# Fitting a nanobody to the helix and strand of an AsnC family regulator

A binder for this site had to cover greasy side chains while accommodating the charges beside them. The target, an AsnC family transcriptional regulator from Marinovum (possibly a single domain of it), offered a helix mixing hydrophobic and charged residues, next to a strand with backbone groups available for hydrogen bonding.

Target sequence: MTTCVFVQLRCKPGTTYKVAEEIVLREIHSELYSTSGDFDLMLKLYIPESEDVGKYINDHLLDIAGIERSRTTLTFKAF

Starting nanobody (VHH): DVQLVESGGGLVQPGGSLRLSCAASESISRWLYVAWYRQGPGEQRELVAVIFSNGRITYADSVKGRFTISRDNAKNMVYLLMSNLRPEDTAVYYCNREGVTPWGQGTQVTVSS

This is the structural model for those sequences.
């Protein structure tokens, strides 16, 4: 079973497309969008329930060069 | 309710060429990316090529130099030009934007002598 998690990424100026490209190459996302506002990218991803969410995101996503900040939103119940 | 429809597949000899088309029912100009994937018999679906809204393009190592992805925003089309085809390129080819489901039915490419 998996948990649905949303991650917003703020990227260093000029790096957003390079970050997006790496995400697509890693195939870690379910959905990936560019966004307006304080963040540049929004990811939807599914994490195995046996995994620590923070560790999973650090291991698979946050080592990509160009990411300055991230915000993880856990989900509890789909309506 | 498929937003992307793949076409242009067929039977071709090794060394041949095909152009695949991905037709969108809405404007593609605001999508972050569109990508081609393929799935061979008994295999997992794999990334082939991706084109981003800013024109950045990336290819899988197995197709570099042989395949070209392009887009036409005015026609809402994305293309995959496949050259110098090999038997291992035999697969169903899918296009997809931003990971959004559902995926289309794909278009079959068969490379056989």
């Amino acid at each position: 079973m998996t948990t649905c998690v949303f991650v917003q990424l703020r990227c260093k100026p000029g790096t957003t497309y390079k970050v997006a490209e790496e995400i697509v190459l890693r195939e870690i996302h379910s959905e990936l969008y560019s966004t307006s506002g304080d963040f540049d990218l929004m990811l939807k991803l599914y994490i195995p329930e046996s995994e620590d969410v923070g560790k999973y995101i650090n291991d698979h996503l946050l080592d990509i060069a160009g990411i300055e900040r991230s915000r993880t939103t856990l989900t509890f119940k789909a309506f | 309710d498929v937003q992307l429809v793949e076409s242009g597949g067929g039977l071709v000899q090794p060394g041949g060429s095909l152009r695949l088309s991905c037709a969108a029912s809405e404007s593609i100009s605001r999508w972050l990316y569109v990508a081609w994937y393929r799935q061979g018999p008994g295999e997992q679906r794999e990334l082939v090529a991706v084109i981003f809204s800013n024109g950045r393009i990336t290819y899988a190592d197995s197709v570099k130099g042989r395949f070209t992805i392009s887009r036409d925003n005015a026609k809402n089309m994305v293309y995959l030009l496949m050259s110098n085809l090999r038997p291992e390129d035999t697969a169903v080819y899918y296009c997809n934007r931003e990971g959004v489901t559902p995926w289309g039915q794909g278009t079959q490419v068969t490379v056989s002598s």

All structures and effects on binding were computed, and none was measured. Residues are numbered sequentially along each chain, not by an antibody scheme. Each mutant was made from the best design so far, called the template, and compared with it.

## The nanobody loops across the site

For the L32F+V100A mutant, the predicted strength of binding grew. In CDR1, the binder's Leu32 had packed against target Tyr17, Leu32 and Tyr33. Phenylalanine kept those partners and also reached target Ala20, Ser34 and Leu41, suggesting that the ring better filled the space between helix and strands. In CDR3, Ala100 only grazed the target Tyr33 that valine had rested on, while binder Phe52 lost touch with target Val24. The ring was the likelier source of the gain, though it was not tested alone. This mutant became the template.

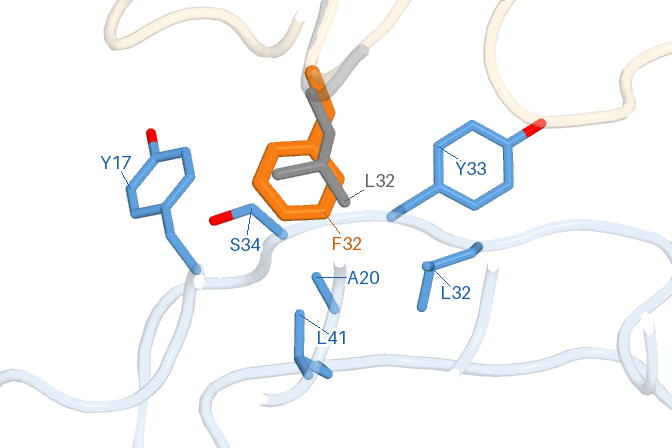
L32F among target Tyr17, Ala20, Leu32, Tyr33, Ser34 and Leu41, with the old side chain gray, the new one orange and target residues blue. Dashes in these pictures mark polar contacts in a single prediction; the text follows the consensus of the predictions, so the two can differ.

Y33A+F52I yielded a far looser binder in the prediction, with no reliable pose. The binder's Tyr33 had packed against target Val24 and Leu32 and hydrogen-bonded to His29, while Phe52 in CDR2 had covered target Tyr17, Ala20 and Glu21. Removing both rings probably hollowed out the interface.

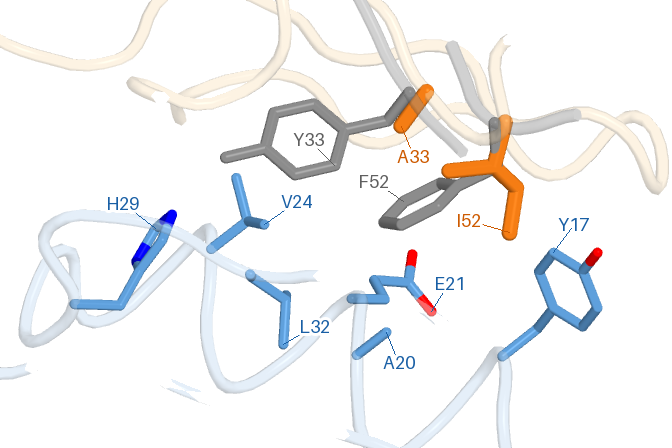
Y33A+F52I laid onto the template's pose, near target Tyr17, Ala20, Glu21, Val24, His29 and Leu32.

Y59M+R97F made modelled binding much weaker. Binder Tyr59 and Arg97 had only brushed target Leu25 and Tyr33, respectively, and neither replacement made a lasting contact. Such small changes in contact did not explain the loss.

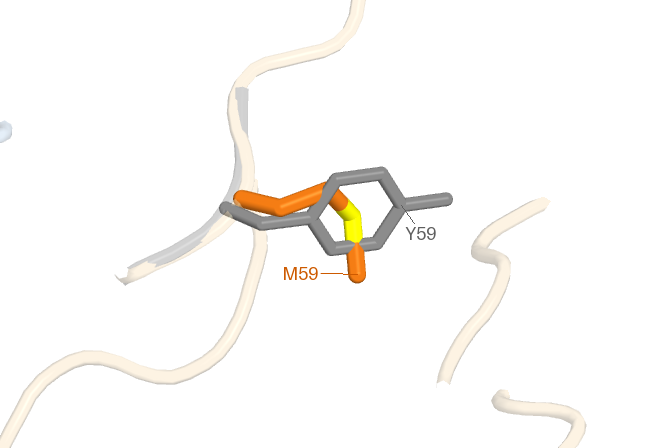
Y59M, with no target residue close enough to be drawn.

## The polar contacts of CDR2 and CDR3

T58A+E98N was predicted to bind better than the template. In CDR2, Ala58 gave up threonine's hydrogen bond to target Glu21 but still packed against Glu21 and Leu25. In CDR3, Asn98 kept glutamate's backbone-to-backbone hydrogen bond with target Leu32 and its packing on target Tyr33. Elsewhere, binder Phe52 regained target Val24, and binder Arg56 reached target Lys18. Smaller side chains may have let the surfaces settle together. Both mutations were carried forward.

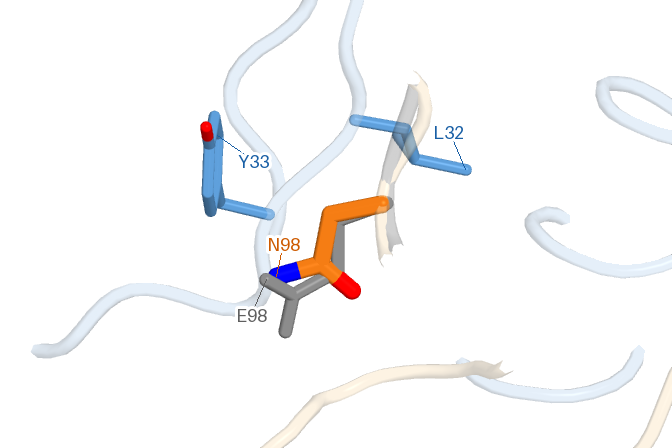
E98N beside target Leu32 and Tyr33.

Introduced into the binder, W31F+S53D improved the computed affinity. Position 31 in CDR1 had no stable target contact with either ring. In CDR2, Asp53 hydrogen-bonded to target Tyr17, as serine had, and also packed against it. A carboxylate is a good acceptor for a tyrosine hydroxyl, which may have helped, but the two mutations were not separated. Although binder Phe52 again lost target Val24, this mutant became the template.

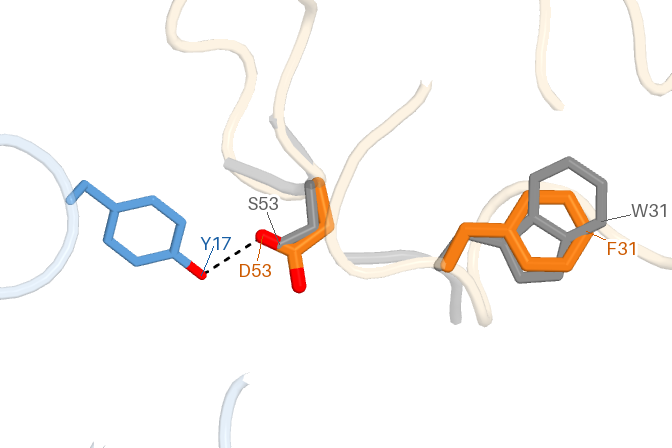
W31F+S53D, shown with target Tyr17.

With I57T+N98D, predicted binding held about steady. Binder position 57 skimmed target Glu21 before and after, and Asp98 preserved asparagine's contacts with target Leu32 and Tyr33. The two residues have nearly the same shape, and a backbone hydrogen bond needs no particular side-chain charge. The template was retained.

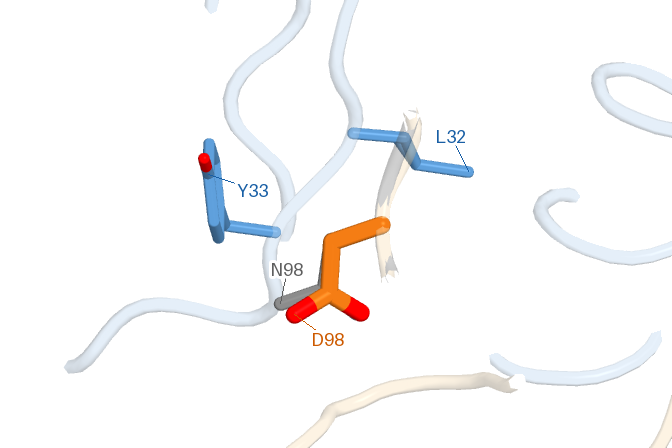
N98D beside target Leu32 and Tyr33.

## The helical face and its neighbours

For the F32W+F52R mutant, the computed strength of binding shrank sharply, and no dependable pose emerged. The binder's two phenylalanines had flanked target Tyr17 and Ala20. Tryptophan added bulk, while arginine put a charge where a nonpolar ring had lain. Either could have disturbed the fit, even with target Glu21 nearby as a possible partner for arginine.

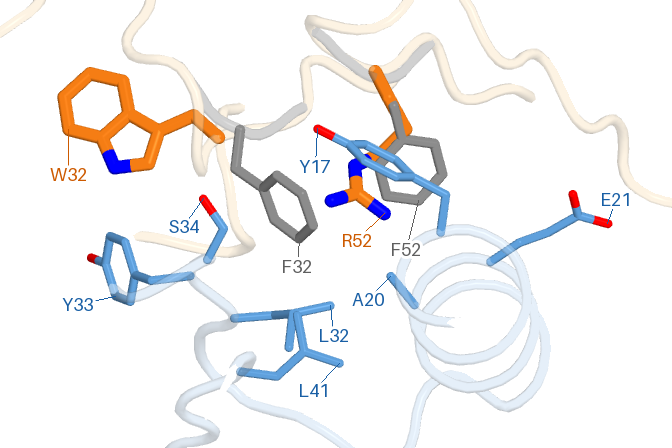
F32W+F52R laid onto the template's pose, near target Tyr17, Ala20, Glu21, Leu32 and Tyr33.

A58T+N98E, which restored two starting residues, yielded a looser binder in the model. Binder Thr58 recovered its hydrogen bond to target Glu21, and Glu98 made the same contacts as asparagine. The result agreed with the earlier gain from the opposite swap. An added hydrogen bond need not help, since polar groups must give up water to form it.

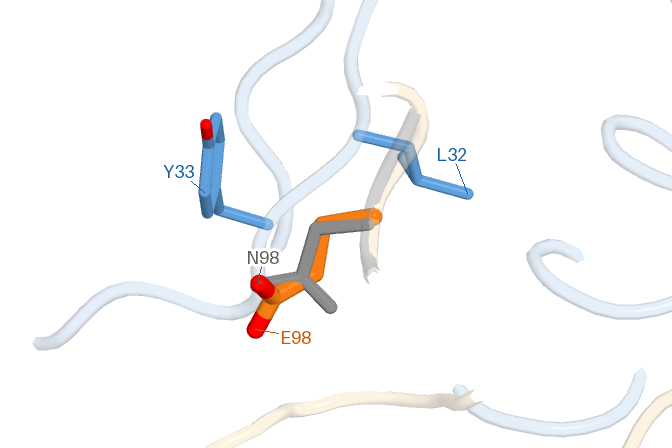
N98E beside target Leu32 and Tyr33.

F52L+A58S made predicted binding far weaker. Binder Leu52 held on to target Tyr17 but lost Ala20 and Glu21, whereas Ser58 kept alanine's packing and added a hydrogen bond to target Glu21. Leucine apparently could not cover the helix as the flat ring had, and the new bond did not make up the difference.

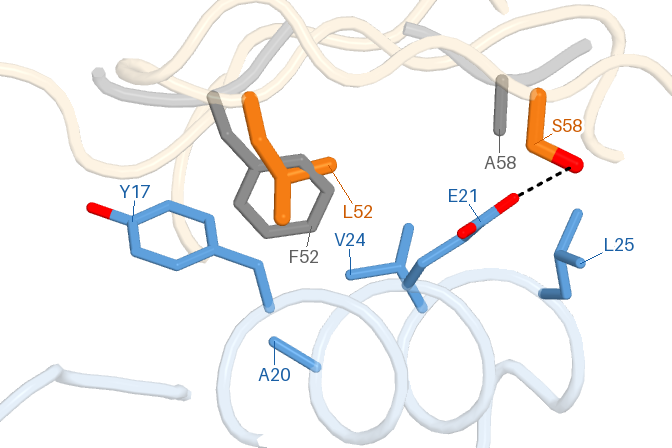
F52L+A58S against target Tyr17, Ala20, Glu21, Val24 and Leu25.

F52V+A58L was expected to bind much worse than the template, and its pose was uncertain. Valine shortened the binder side chain that had covered target Tyr17, Ala20 and Glu21, while leucine enlarged the one facing Glu21 and Leu25. The pair may have opened a gap in one place and crowded another.

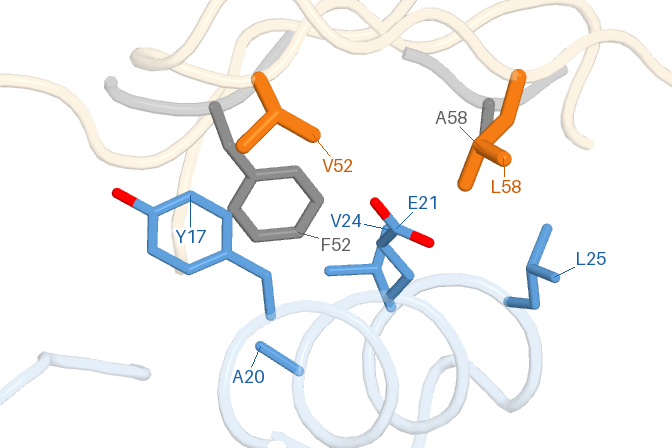
F52V+A58L near target Tyr17, Ala20, Glu21, Val24 and Leu25.

Introduced into the template, F32K+A58L severely compromised the predicted affinity and left no trustworthy pose. In the old arrangement, binder Lys32 would have placed a charge among target Ala20, Leu32 and Leu41, which could not neutralize it. Binder Leu58 was again present, so crowding against the helix may also have contributed.

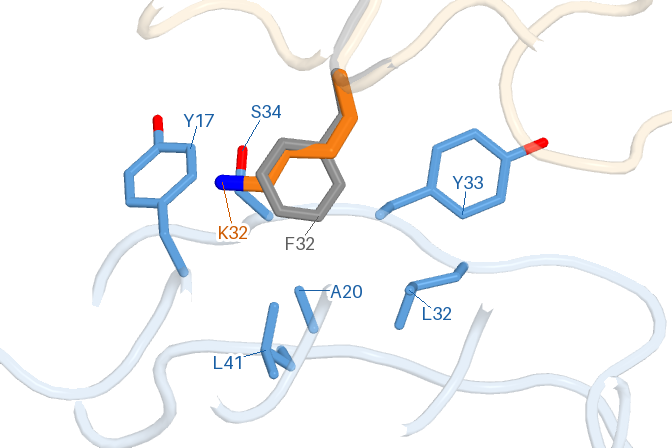
F32K laid onto the template's pose, among target Tyr17, Ala20, Leu32, Tyr33, Ser34 and Leu41.

## CDR3 along the strand

With R56N+N98S, modelled binding deteriorated. In CDR2, Arg56 had lain across target Tyr17, Lys18 and Glu21, forming a salt bridge with the glutamate. The shorter, neutral asparagine scarcely reached Tyr17. Because binder Ser98 preserved the contacts with target Leu32 and Tyr33, losing the arginine was the more plausible cause.

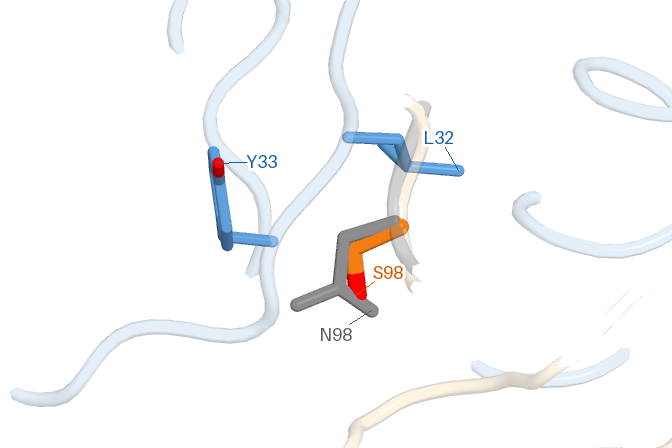
N98S beside target Leu32 and Tyr33.

For the N98K+G99S mutant, the predicted strength of binding fell, and the pose shifted. Binder Lys98 left target Leu32 and Tyr33 to form a salt bridge with Glu27, hydrogen-bond to the His29 backbone and pack against His29 and Ser30. Binder Ser99, replacing a glycine that had hardly made contact, now bonded to the target's Leu32 backbone and packed on its Tyr33. Binder Tyr37 also bonded to target Glu27. However, binder Phe32 lost target Leu32, Tyr33 and Ser34 while gaining Glu21. The new polar contacts seemed a poor trade for the ring's seat on the strand.

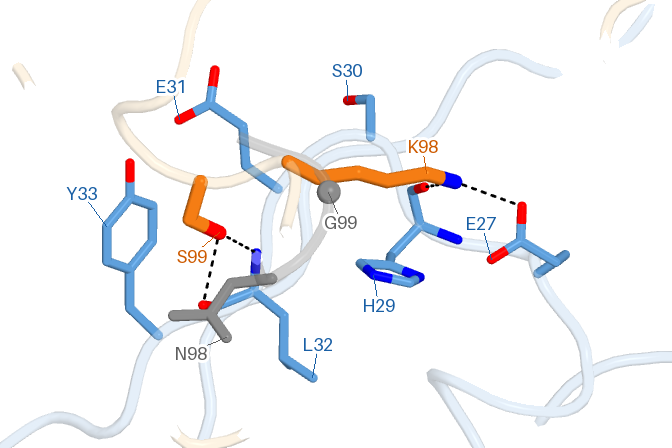
N98K+G99S with the old binder laid onto the new pose, near target Glu27, His29, Ser30, Leu32 and Tyr33.

I57E+N98Y yielded a much looser binder in the calculation. Binder Tyr98 packed only against target Ser30, giving up both the backbone bond to Leu32 and the contact with Tyr33. Its bulk may have pulled CDR3 off the strand. Binder Glu57 remained at the fringe of target Glu21, where like charges might have added a penalty.

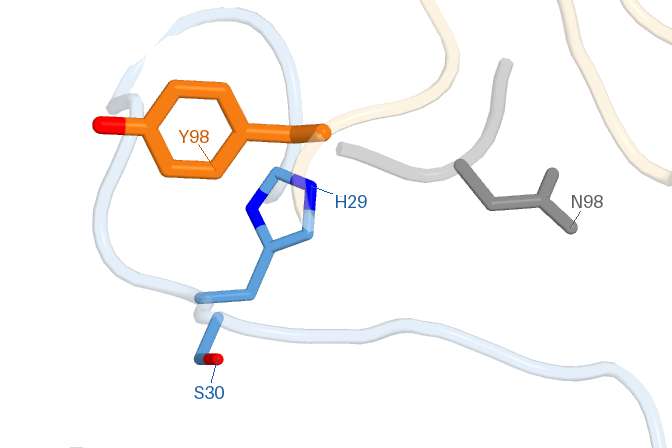
N98Y with the old binder laid onto the new pose, beside target His29 and Ser30.

F32H+N98M made computed binding far weaker, and the nanobody could not be placed with confidence. Both binder positions had gripped target Leu32 and Tyr33. Histidine is smaller and more polar than phenylalanine, and methionine is longer than asparagine, so either might have loosened that grip.

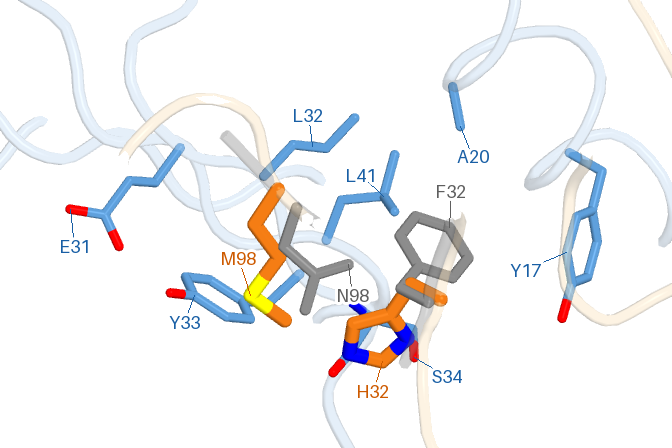
F32H+N98M laid onto the template's pose, near target Tyr17, Ala20, Glu31, Leu32, Tyr33 and Leu41.

## CDR1 between helix and strand

F32W+Y33I was predicted to bind far worse than the template. Binder Trp32 retained all of phenylalanine's partners, so the larger ring could be accommodated here. Binder Ile33, however, made only glancing contact with target Val24 and Leu32 and lost tyrosine's hydrogen bond to His29. Binder Asn98 also came away from the target strand. This pointed to the lost tyrosine, although tryptophan could have contributed.

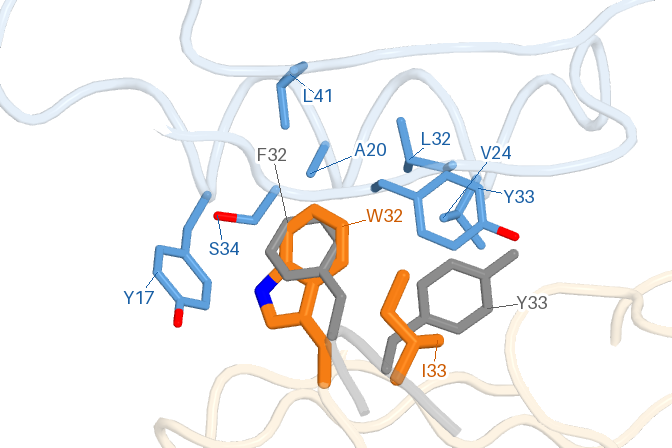
F32W+Y33I near target Tyr17, Ala20, Val24, Leu32, Tyr33, Ser34 and Leu41.

Introduced into the binder, F32L+F52W greatly compromised the modelled affinity. The binder's Leu32 kept only target Leu32 and Tyr33, losing Tyr17, Ala20, Ser34 and Leu41. Binder Trp52 extended its reach to target Val24 and Leu32, but binder Arg56 lost target Lys18 and binder Ala58 lost target Leu25. Extra bulk in CDR2 apparently could not substitute for the CDR1 ring.

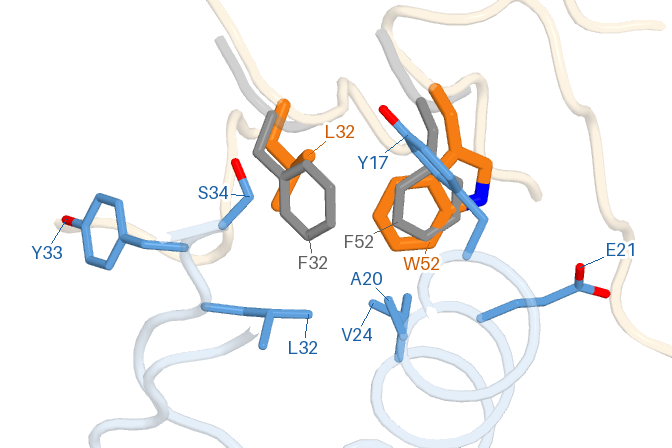
F32L+F52W near target Tyr17, Ala20, Glu21, Val24, Leu32, Tyr33 and Ser34.

## The whole interface

The best design carried W31F+L32F+S53D+T58A+E98N+V100A. It was predicted to bind far better than the starting nanobody, with a confidently modelled interface.

Final sequence: DVQLVESGGGLVQPGGSLRLSCAASESISRFFYVAWYRQGPGEQRELVAVIFDNGRIAYADSVKGRFTISRDNAKNMVYLLMSNLRPEDTAVYYCNRNGATPWGQGTQVTVSS

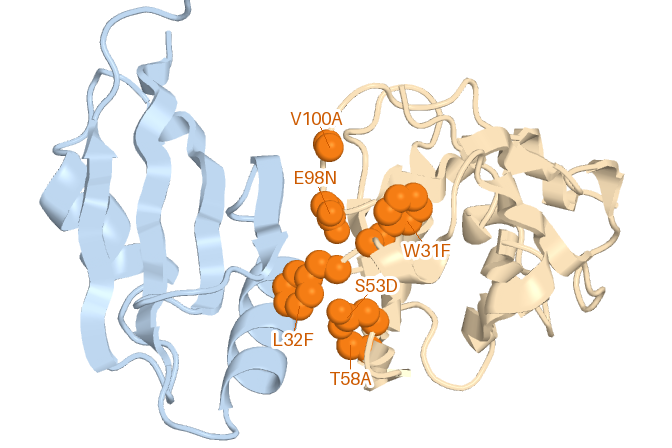
The final complex, with the target pale blue, the binder pale orange and the side chains that differ from the start as orange spheres.

The predictions favored an aromatic core in the binder: Phe32 between the target's helix and strands, Tyr33 against target Val24, Leu32 and His29, and Phe52 over target Tyr17, Ala20 and Glu21. Every mutant that replaced one of these rings fared far worse, though each carried two changes. Binder Leu47 and Val50, which were never varied, added nonpolar cover at target Val24.

Around that core, the models favored Asp53 bonded to target Tyr17, a long, positive Arg56 paired with target Glu21, and a small Ala58 facing target Leu25. At binder position 98, they favored a compact asparagine or aspartate, with the backbone bonded to target Leu32. They argued against charged or smaller residues in the core, bulk at binder positions 58 and 98, and new polar contacts gained at the expense of ring packing.